# Mutations in a minibinder against an ASCH domain-containing protein

Target, an ASCH domain-containing protein from Nitrososphaerota: MLKCLSLRQPYAELVVDGRKIIETRRWNTNFRGKFLIHASKAIDKQSATLLNIDCSKLTKGAVMGLAFLYDVKKYTSKEDFLADKDKHFSINFSAPKYGFLLKGAKKLNKPIPMLGQLGFFDVYHPTFIYC

Starting minibinder, 93 residues: QEEDFEIDEQELRDAMIEFLQDYAGFSEAEARAFLRFLRRHFTLREIRSWLIATGKEAARLEFELAGAPPAERKRRIREATFAFIAAIKRKAQ

Modelled complex:
């Protein structure tokens, strides 16, 4: 059993490629450790346009990788938030905002089709029994 | 478990739309309308709890019926999902 977090594309791809090393949320968490990256069916169209990414070729509706959450920082101002823009790839700041600090990103050889859930959810897939 | 977990309305909307499209056959417009209906009658916490419960049951059925024909598995999950939908609609009355 392993925790999983659902992200819109293109953010899921950026995480598993190791480019996005901060995932931003409006909520905090005490969770730390390895977790699965799920690509939702939702597309962040604004981000895709700004990053010039064609999301039609990206995985959707599937677990596609993993990462390691080692710490959480709280952003207290738009300036602090935008200083990490190259790490989280976001332009939208609204308090409260938290950055989940990631390392160890890895893309799965084959995506596992699956519906995402809210927050960090449990995955009981045979592939991850021993994790 | 996550006591400092705060409900993000956009995340709830995304999850609701994806869930209803996949398991209840809703269009995006229908899923958005259903969420608006729920928002008139329930708190975000209540809607979140409902979606988590329905998602857990759908996931359980996916696992239980992994060996079943895909069409049968989809039908069984759709039936369970509509039972949850009917139940929360009754609560709204």
């Amino acid at each position: 059993m392993l925790k999983c977090l659902s992200l819109r594309q293109p953010y899921a791809e950026l995480v598993v490629d190791g480019r996005k090393i901060i995932e931003t949320r409006r909520w905090n968490t005490n969770f730390r450790g390895k977790f699965l990256i799920h690509a939702s069916k939702a597309i962040d169209k604004q981000s895709a346009t700004l990053l010039n990414i064609d999301c039609s070729k990206l995985t959707k509706g599937a677990v596609m990788g993993l990462a390691f959450l080692y710490d959480v920082k709280k952003y207290t101002s738009k300036e602090d938030f935008l200083a990490d823009k190259d790490k989280h790839f976001s332009i939208n700041f609204s308090a409260p905002k938290y950055g989940f600090l990631l390392k160890g990103a890895k893309k799965l050889n084959k995506p596992i089709p699956m519906l995402g859930q809210l927050g960090f959810f449990d995955v009981y897939h045979p592939t991850f029994i021993y994790c | 478990q996550e006591e400092d977990f705060e409900i993000d309305e956009q995340e709830l909307r995304d999850a609701m739309i994806e869930f209803l499209q996949d398991y209840a056959g809703f269009s995006e417009a229908e899923a958005r309308a259903f969420l608006r209906f729920l928002r008139r009658h329930f708190t975000l916490r209540e809607i979140r709890s409902w979606l988590i419960a329905t998602g857990k049951e759908a996931a359980r059925l996916e696992f239980e019926l992994a060996g079943a024909p895909p069409a049968e598995r989809k039908r069984r999950i759709r039936e369970a999902t509509f039972a949850f939908i009917a139940a929360i609609k009754r609560k709204a009355q």

The site combines basic target residues (R8, R25, R26, K41) with hydrophobic ones (W27, L115, L118), mostly in loops. The binder meets it mainly through helix 1 and the preceding loop. All structures and binding effects described here are computed, not measured. Each mutant is compared with the template, the best design so far. Residues belong to the binder unless labelled as the target's.

## F to E at position 5, A to V at 15, G to H at 55

Loop residue F5 rests on target W27, A15 in helix 1 meets target L118, and G55 in helix 3 grazes target Q117. When these mutations are applied, predicted binding strengthens, and the mutant becomes the template.

E5 makes no lasting contact, but V15 packs against target Q117 and L118, and H55 against target Q117. E11 gains contact with target L118 and hydrogen-bonds to the target's G119 backbone, as E18 now does to its K41 backbone. Fuller packing may explain the gain, though no mutation is isolated.

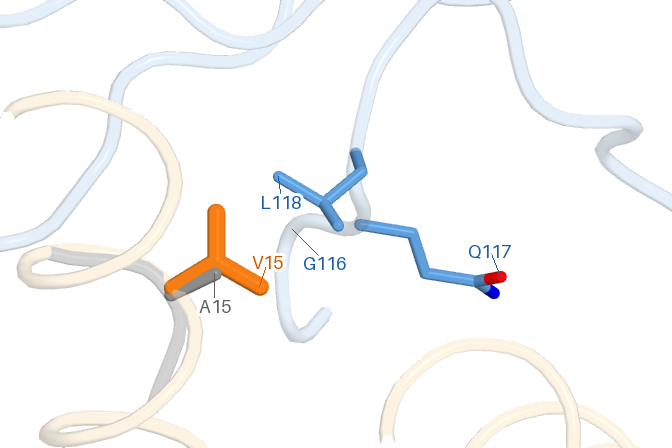
A to V at position 15 beside target G116, Q117 and L118, with the old side chain gray, the new one orange and target residues blue. The close-ups each come from a single predicted structure, whose polar contacts are dashed; the text follows the consensus of the predictions, so the two can differ.

## E to Y at position 3

Loop residue E3 brushes target N28 and T29. The mutant is predicted to perform on par with the template, which stays. Y3 only skims target W27, probably too lightly to matter.

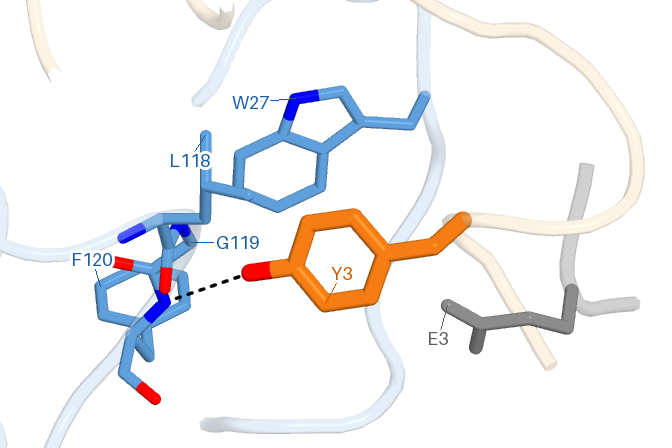
E to Y at position 3 with target W27, L118, G119 and F120, the old binder superimposed on the new pose.

## E to S at position 6, D to K at 14, V to T at 15

E6 and D14 form salt bridges with target R26 and R8, respectively, while V15 contacts target Q117 and L118. Introducing these mutations sharply decreases predicted affinity, and they are discarded.

No reliable pose emerges. Losing both bridges and placing lysine near an arginine could each contribute.

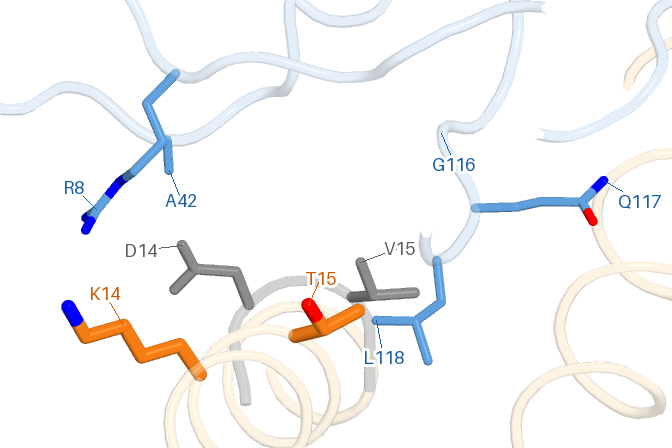
V to T at position 15 and D to K at 14, with target R8, Q117 and L118.

## K to R at position 89

K89, in helix 4, makes no lasting target contact. With arginine there, the binder is expected to bind as before, so the template stands. R89 also stays off the interface.

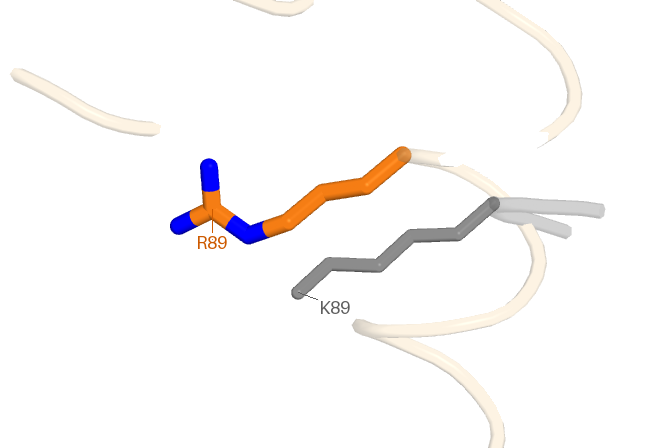
K to R at position 89, with no target residue close enough to draw.

## E to D at position 2, D to M at 14, E to Q at 18

E2 grazes target N28 and N30, D14 pairs with target R8, and E18 hydrogen-bonds to the backbone of target K41 and A42. There is reason to expect much weaker binding, and the template is kept.

The complex cannot be modelled with confidence. Neutralizing two acids that face a basic surface is a plausible cause.

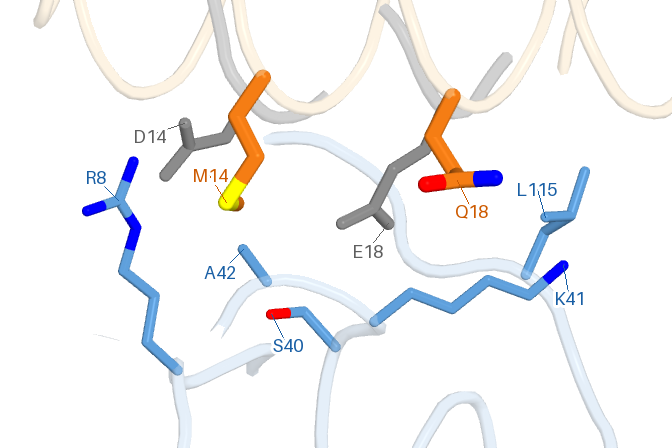
E to Q at position 18 and D to M at 14, with target R8, K41 and A42.

## E to A at position 3

E3 lies lightly against target N28 and T29. After this mutation, predicted affinity is level with the template, which remains. A3 has no persistent contact, suggesting that this position contributes little.

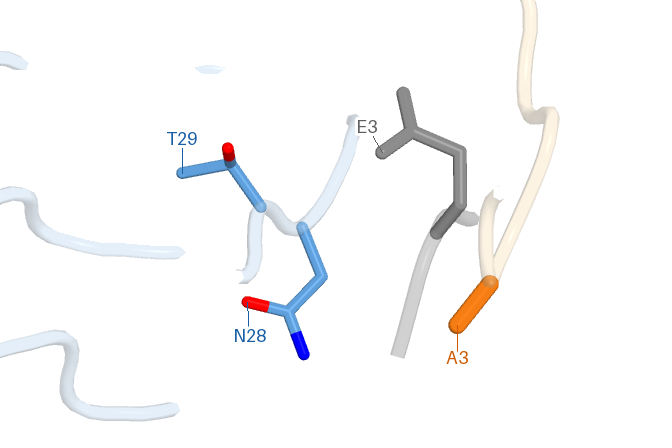
E to A at position 3 near target N28 and T29.

## Y to S at position 23, R to E at 48, F to R at 63

Y23 packs against target L115. In helix 3, R48 skims target L118 and F63 has no stable contact. When these mutations are applied, predicted binding holds about steady, and the template is unchanged.

S23 and E48 only graze the same leucines, and R63 stays clear. The ring at 23 and positive charge at 48 appear dispensable.

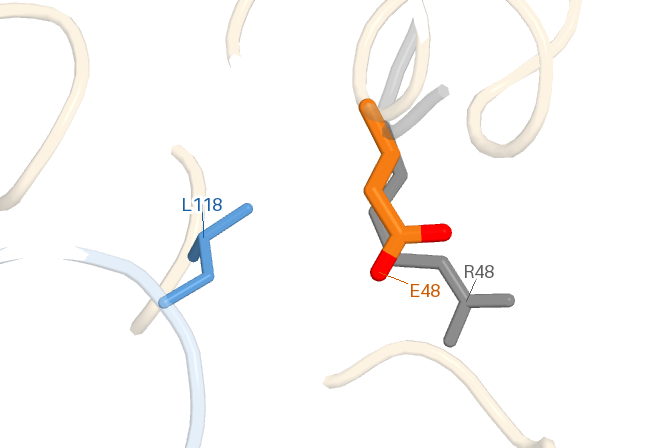
R to E at position 48 beside target L118.

## E to H at position 2, D to Q at 8, V to W at 15

E2 brushes target N28 and N30, loop residue D8 rests on target R26, and V15 meets target Q117 and L118. The mutant is predicted to perform far worse than the template and is dropped.

Its placement is uncertain. Tryptophan may crowd the target loop, and the lost acids may also matter.

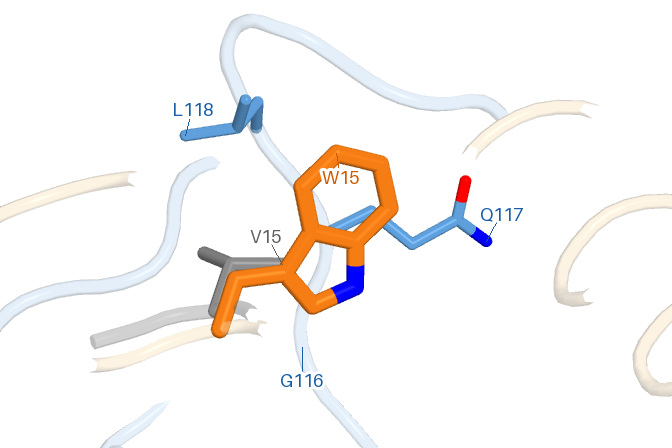
V to W at position 15 with target G116, Q117 and L118.

## Q to N at position 1, Q to E at 10, A to V at 80

Q1 grazes target N30, Q10 lies against target R8, and A80 in helix 4 is off the interface. Introducing these mutations leaves predicted affinity essentially unchanged, so none is retained.

N1 and V80 make no lasting contact. E10 adds a salt bridge to target R8, perhaps redundant because D14 already pairs with it.

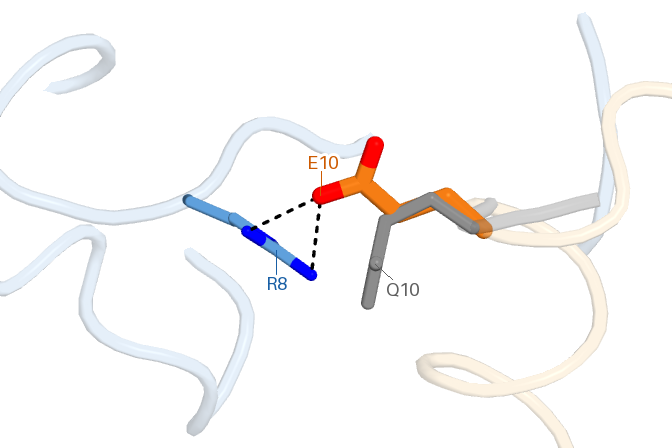
Q to E at position 10 beside target R8.

## D to Y at position 14, V to E at 15, E to Q at 18

Along helix 1, D14 pairs with target R8, V15 contacts target Q117 and L118, and E18 bonds to the backbone of target K41 and A42. The mutated binder is expected to bind far more loosely, and the template stays.

No dependable pose results. Charge leaves the basic patch and appears beside a leucine, both probably unfavorable.

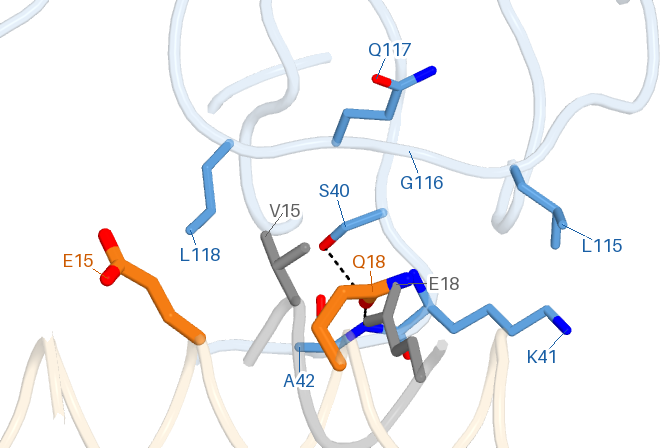
E to Q at position 18 and V to E at 15, with target K41, A42, Q117 and L118.

## D to E at position 4, E to A at 11, K to I at 89

D4 touches target W27 and N28 and hydrogen-bonds to target Y98. E11 forms a salt bridge with target R25, hydrogen-bonds to target W27 and the G119 backbone, and contacts target L118. K89 is remote. Much weaker binding is expected, and the mutant is set aside.

The pose is unresolved. Alanine cannot reproduce the polar network of E11, making it the likeliest cause.

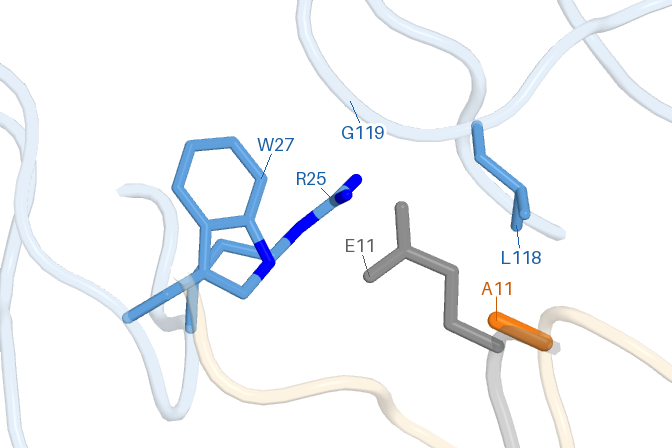
E to A at position 11 with target R25, W27, L118 and G119.

## V to D at position 15, A to G at 53, H to Q at 55

V15 and H55 both meet target Q117, V15 also meets target L118, and A53 has no stable contact. After these mutations, predicted affinity falls far below that of the template, which is kept.

No trustworthy pose is found. Aspartate suits a leucine neighbor poorly, and glycine may destabilize helix 3.

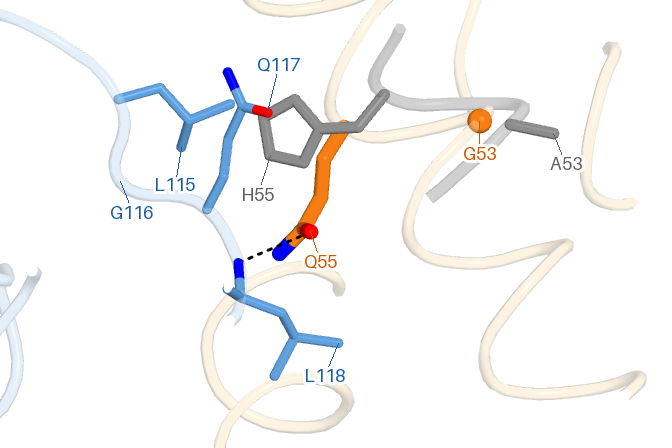
H to Q at position 55 and A to G at 53, with target L115, Q117 and L118.

## E to G at position 3, E to L at 11, F to L at 19

E3 skims target N28 and T29, E11 bonds to target R25, W27 and G119, and F19 packs against target L115. When these mutations are applied, predicted binding weakens greatly, and they are not carried forward.

The binder has no well-defined placement. Leucine at 11 cannot make the polar bonds, although L19 may share responsibility.

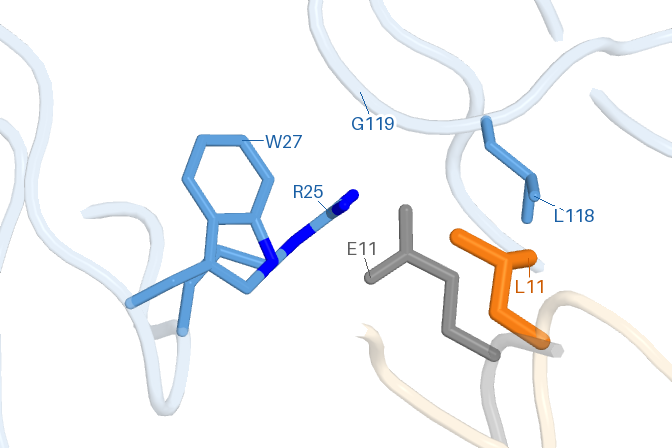
E to L at position 11 with target R25, W27, L118 and G119.

## E to D at position 18

E18 rests on target K41 and hydrogen-bonds to the backbone of target K41 and A42. The mutant is predicted to perform far better than the template and replaces it.

D18 keeps its packing and backbone bond with target K41, while D8 gains a hydrogen bond to the target's R26 backbone. The shorter acid may seat the helix better, though the contacts do not fully explain so large a gain.

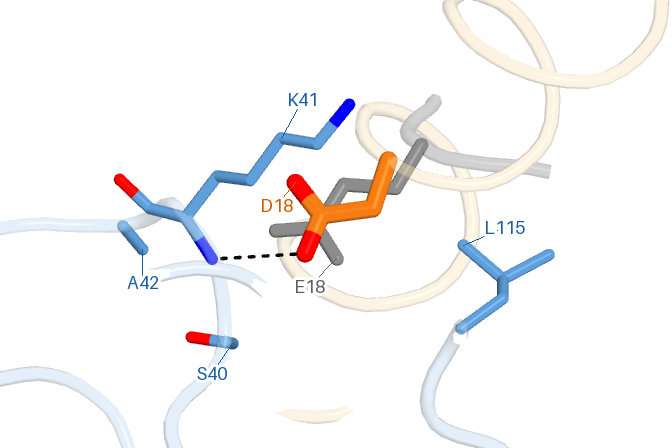
E to D at position 18 with target S40, K41 and A42.

## E to K at position 6, V to Y at 15, Y to W at 23

E6 pairs with target R26 and touches target P96, V15 meets target Q117 and L118, and Y23 meets target L115. Introducing these mutations greatly decreases predicted affinity, so the template remains.

Y15 extends its packing to target G116, and W23 still meets target L115. However, K6 only brushes target R26 and W27, D8 loses its hold on target R26, and E11 stops packing against target W27. Charge repulsion at 6 or bulk at 15 may shift the binder.

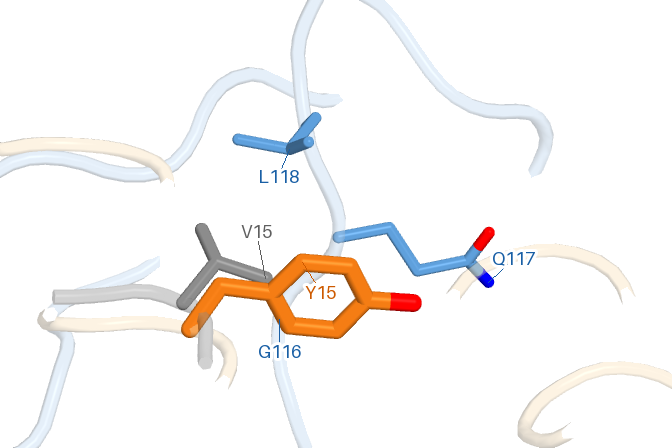
V to Y at position 15 with target G116, Q117 and L118.

## D to E at position 22, A to R at 59, T to V at 81

D22 forms a salt bridge with target K41 and touches target L115. A59 in helix 3 and T81 in helix 4 have no stable contacts. The mutated binder is expected to bind more tightly and becomes the template.

E22 loses the bridge but still meets target L115, and V81 remains off the interface. R59 reaches target Q117, packing and hydrogen-bonding there, a plausible source of the gain that is not tested alone.

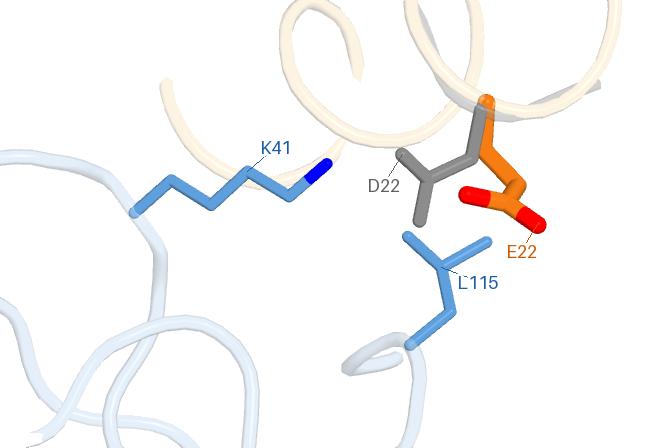
D to E at position 22 with target K41 and L115.

## I to V at position 7

Loop residue I7 grazes target R26. There is reason to expect neither stronger nor weaker binding, and the template stands. V7 makes the same marginal contact, so the missing carbon probably matters little.

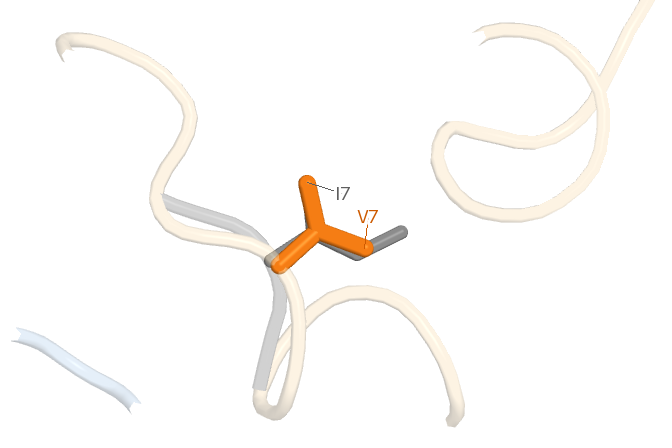
I to V at position 7, with no target residue close enough to draw.

## E to Q at position 11

E11 bonds to target R25, W27 and G119 and packs against target W27 and L118. After this mutation, the binder shows a large predicted loss in affinity, and E11 is retained.

Q11 keeps only the contact with target L118. D8 also releases target R26, and D18 loses its backbone bond to target K41. Since glutamine nearly matches glutamate in size, the charged carboxylate appears to anchor the wider interface.

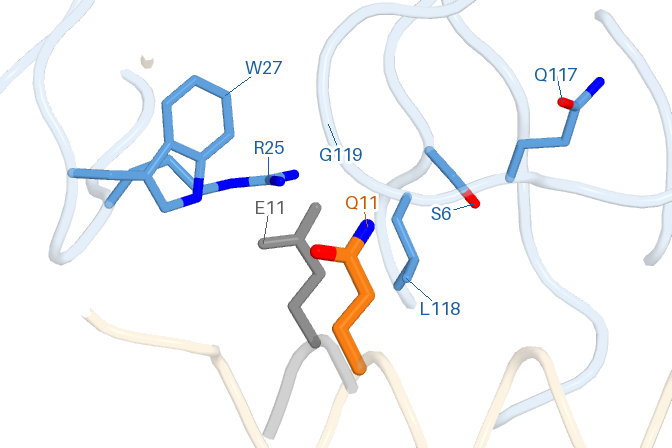
E to Q at position 11 with target R25, W27, L118 and G119.

## The resulting design

Best design overall: QEEDEEIDEQELRDVMIDFLQEYAGFSEAEARAFLRFLRRHFTLREIRSWLIATHKEARRLEFELAGAPPAERKRRIREAVFAFIAAIKRKAQ

It carries E5, V15, D18, E22, H55, R59 and V81. Its interface is modelled with confidence, and its predicted binding far exceeds that of the starting design.

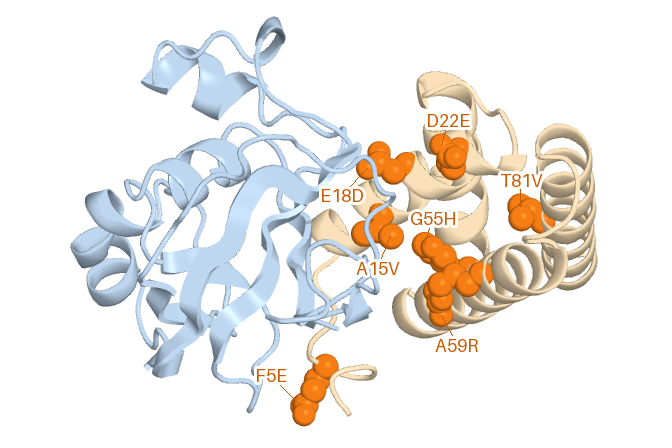
The final complex, with the target pale blue, the binder pale orange and side chains that differ from the start as orange spheres.

## What the target wants from a binder

The predictions favor acids facing the target's basic residues: E11 at target R25, W27 and G119, and the short D18 at the target's K41 backbone. Single mutations support both. D14 at target R8, and E6 and D8 at target R26, also appear useful, although they change only in combinations.

Against target L115 to L118, the favored design places a compact hydrophobic V15, supported by L12, F19, L51 and I52, while H55 and R59 engage target Q117. Positions 3, 7, 23, 48 and 89 tolerate at least some substitution.

The predictions argue most clearly against neutralizing position 11. They also disfavor removing or reversing the other interface acids at 6, 8, 14 and 18, and placing polar, charged or large aromatic residues at 15, though that evidence comes from combined mutations.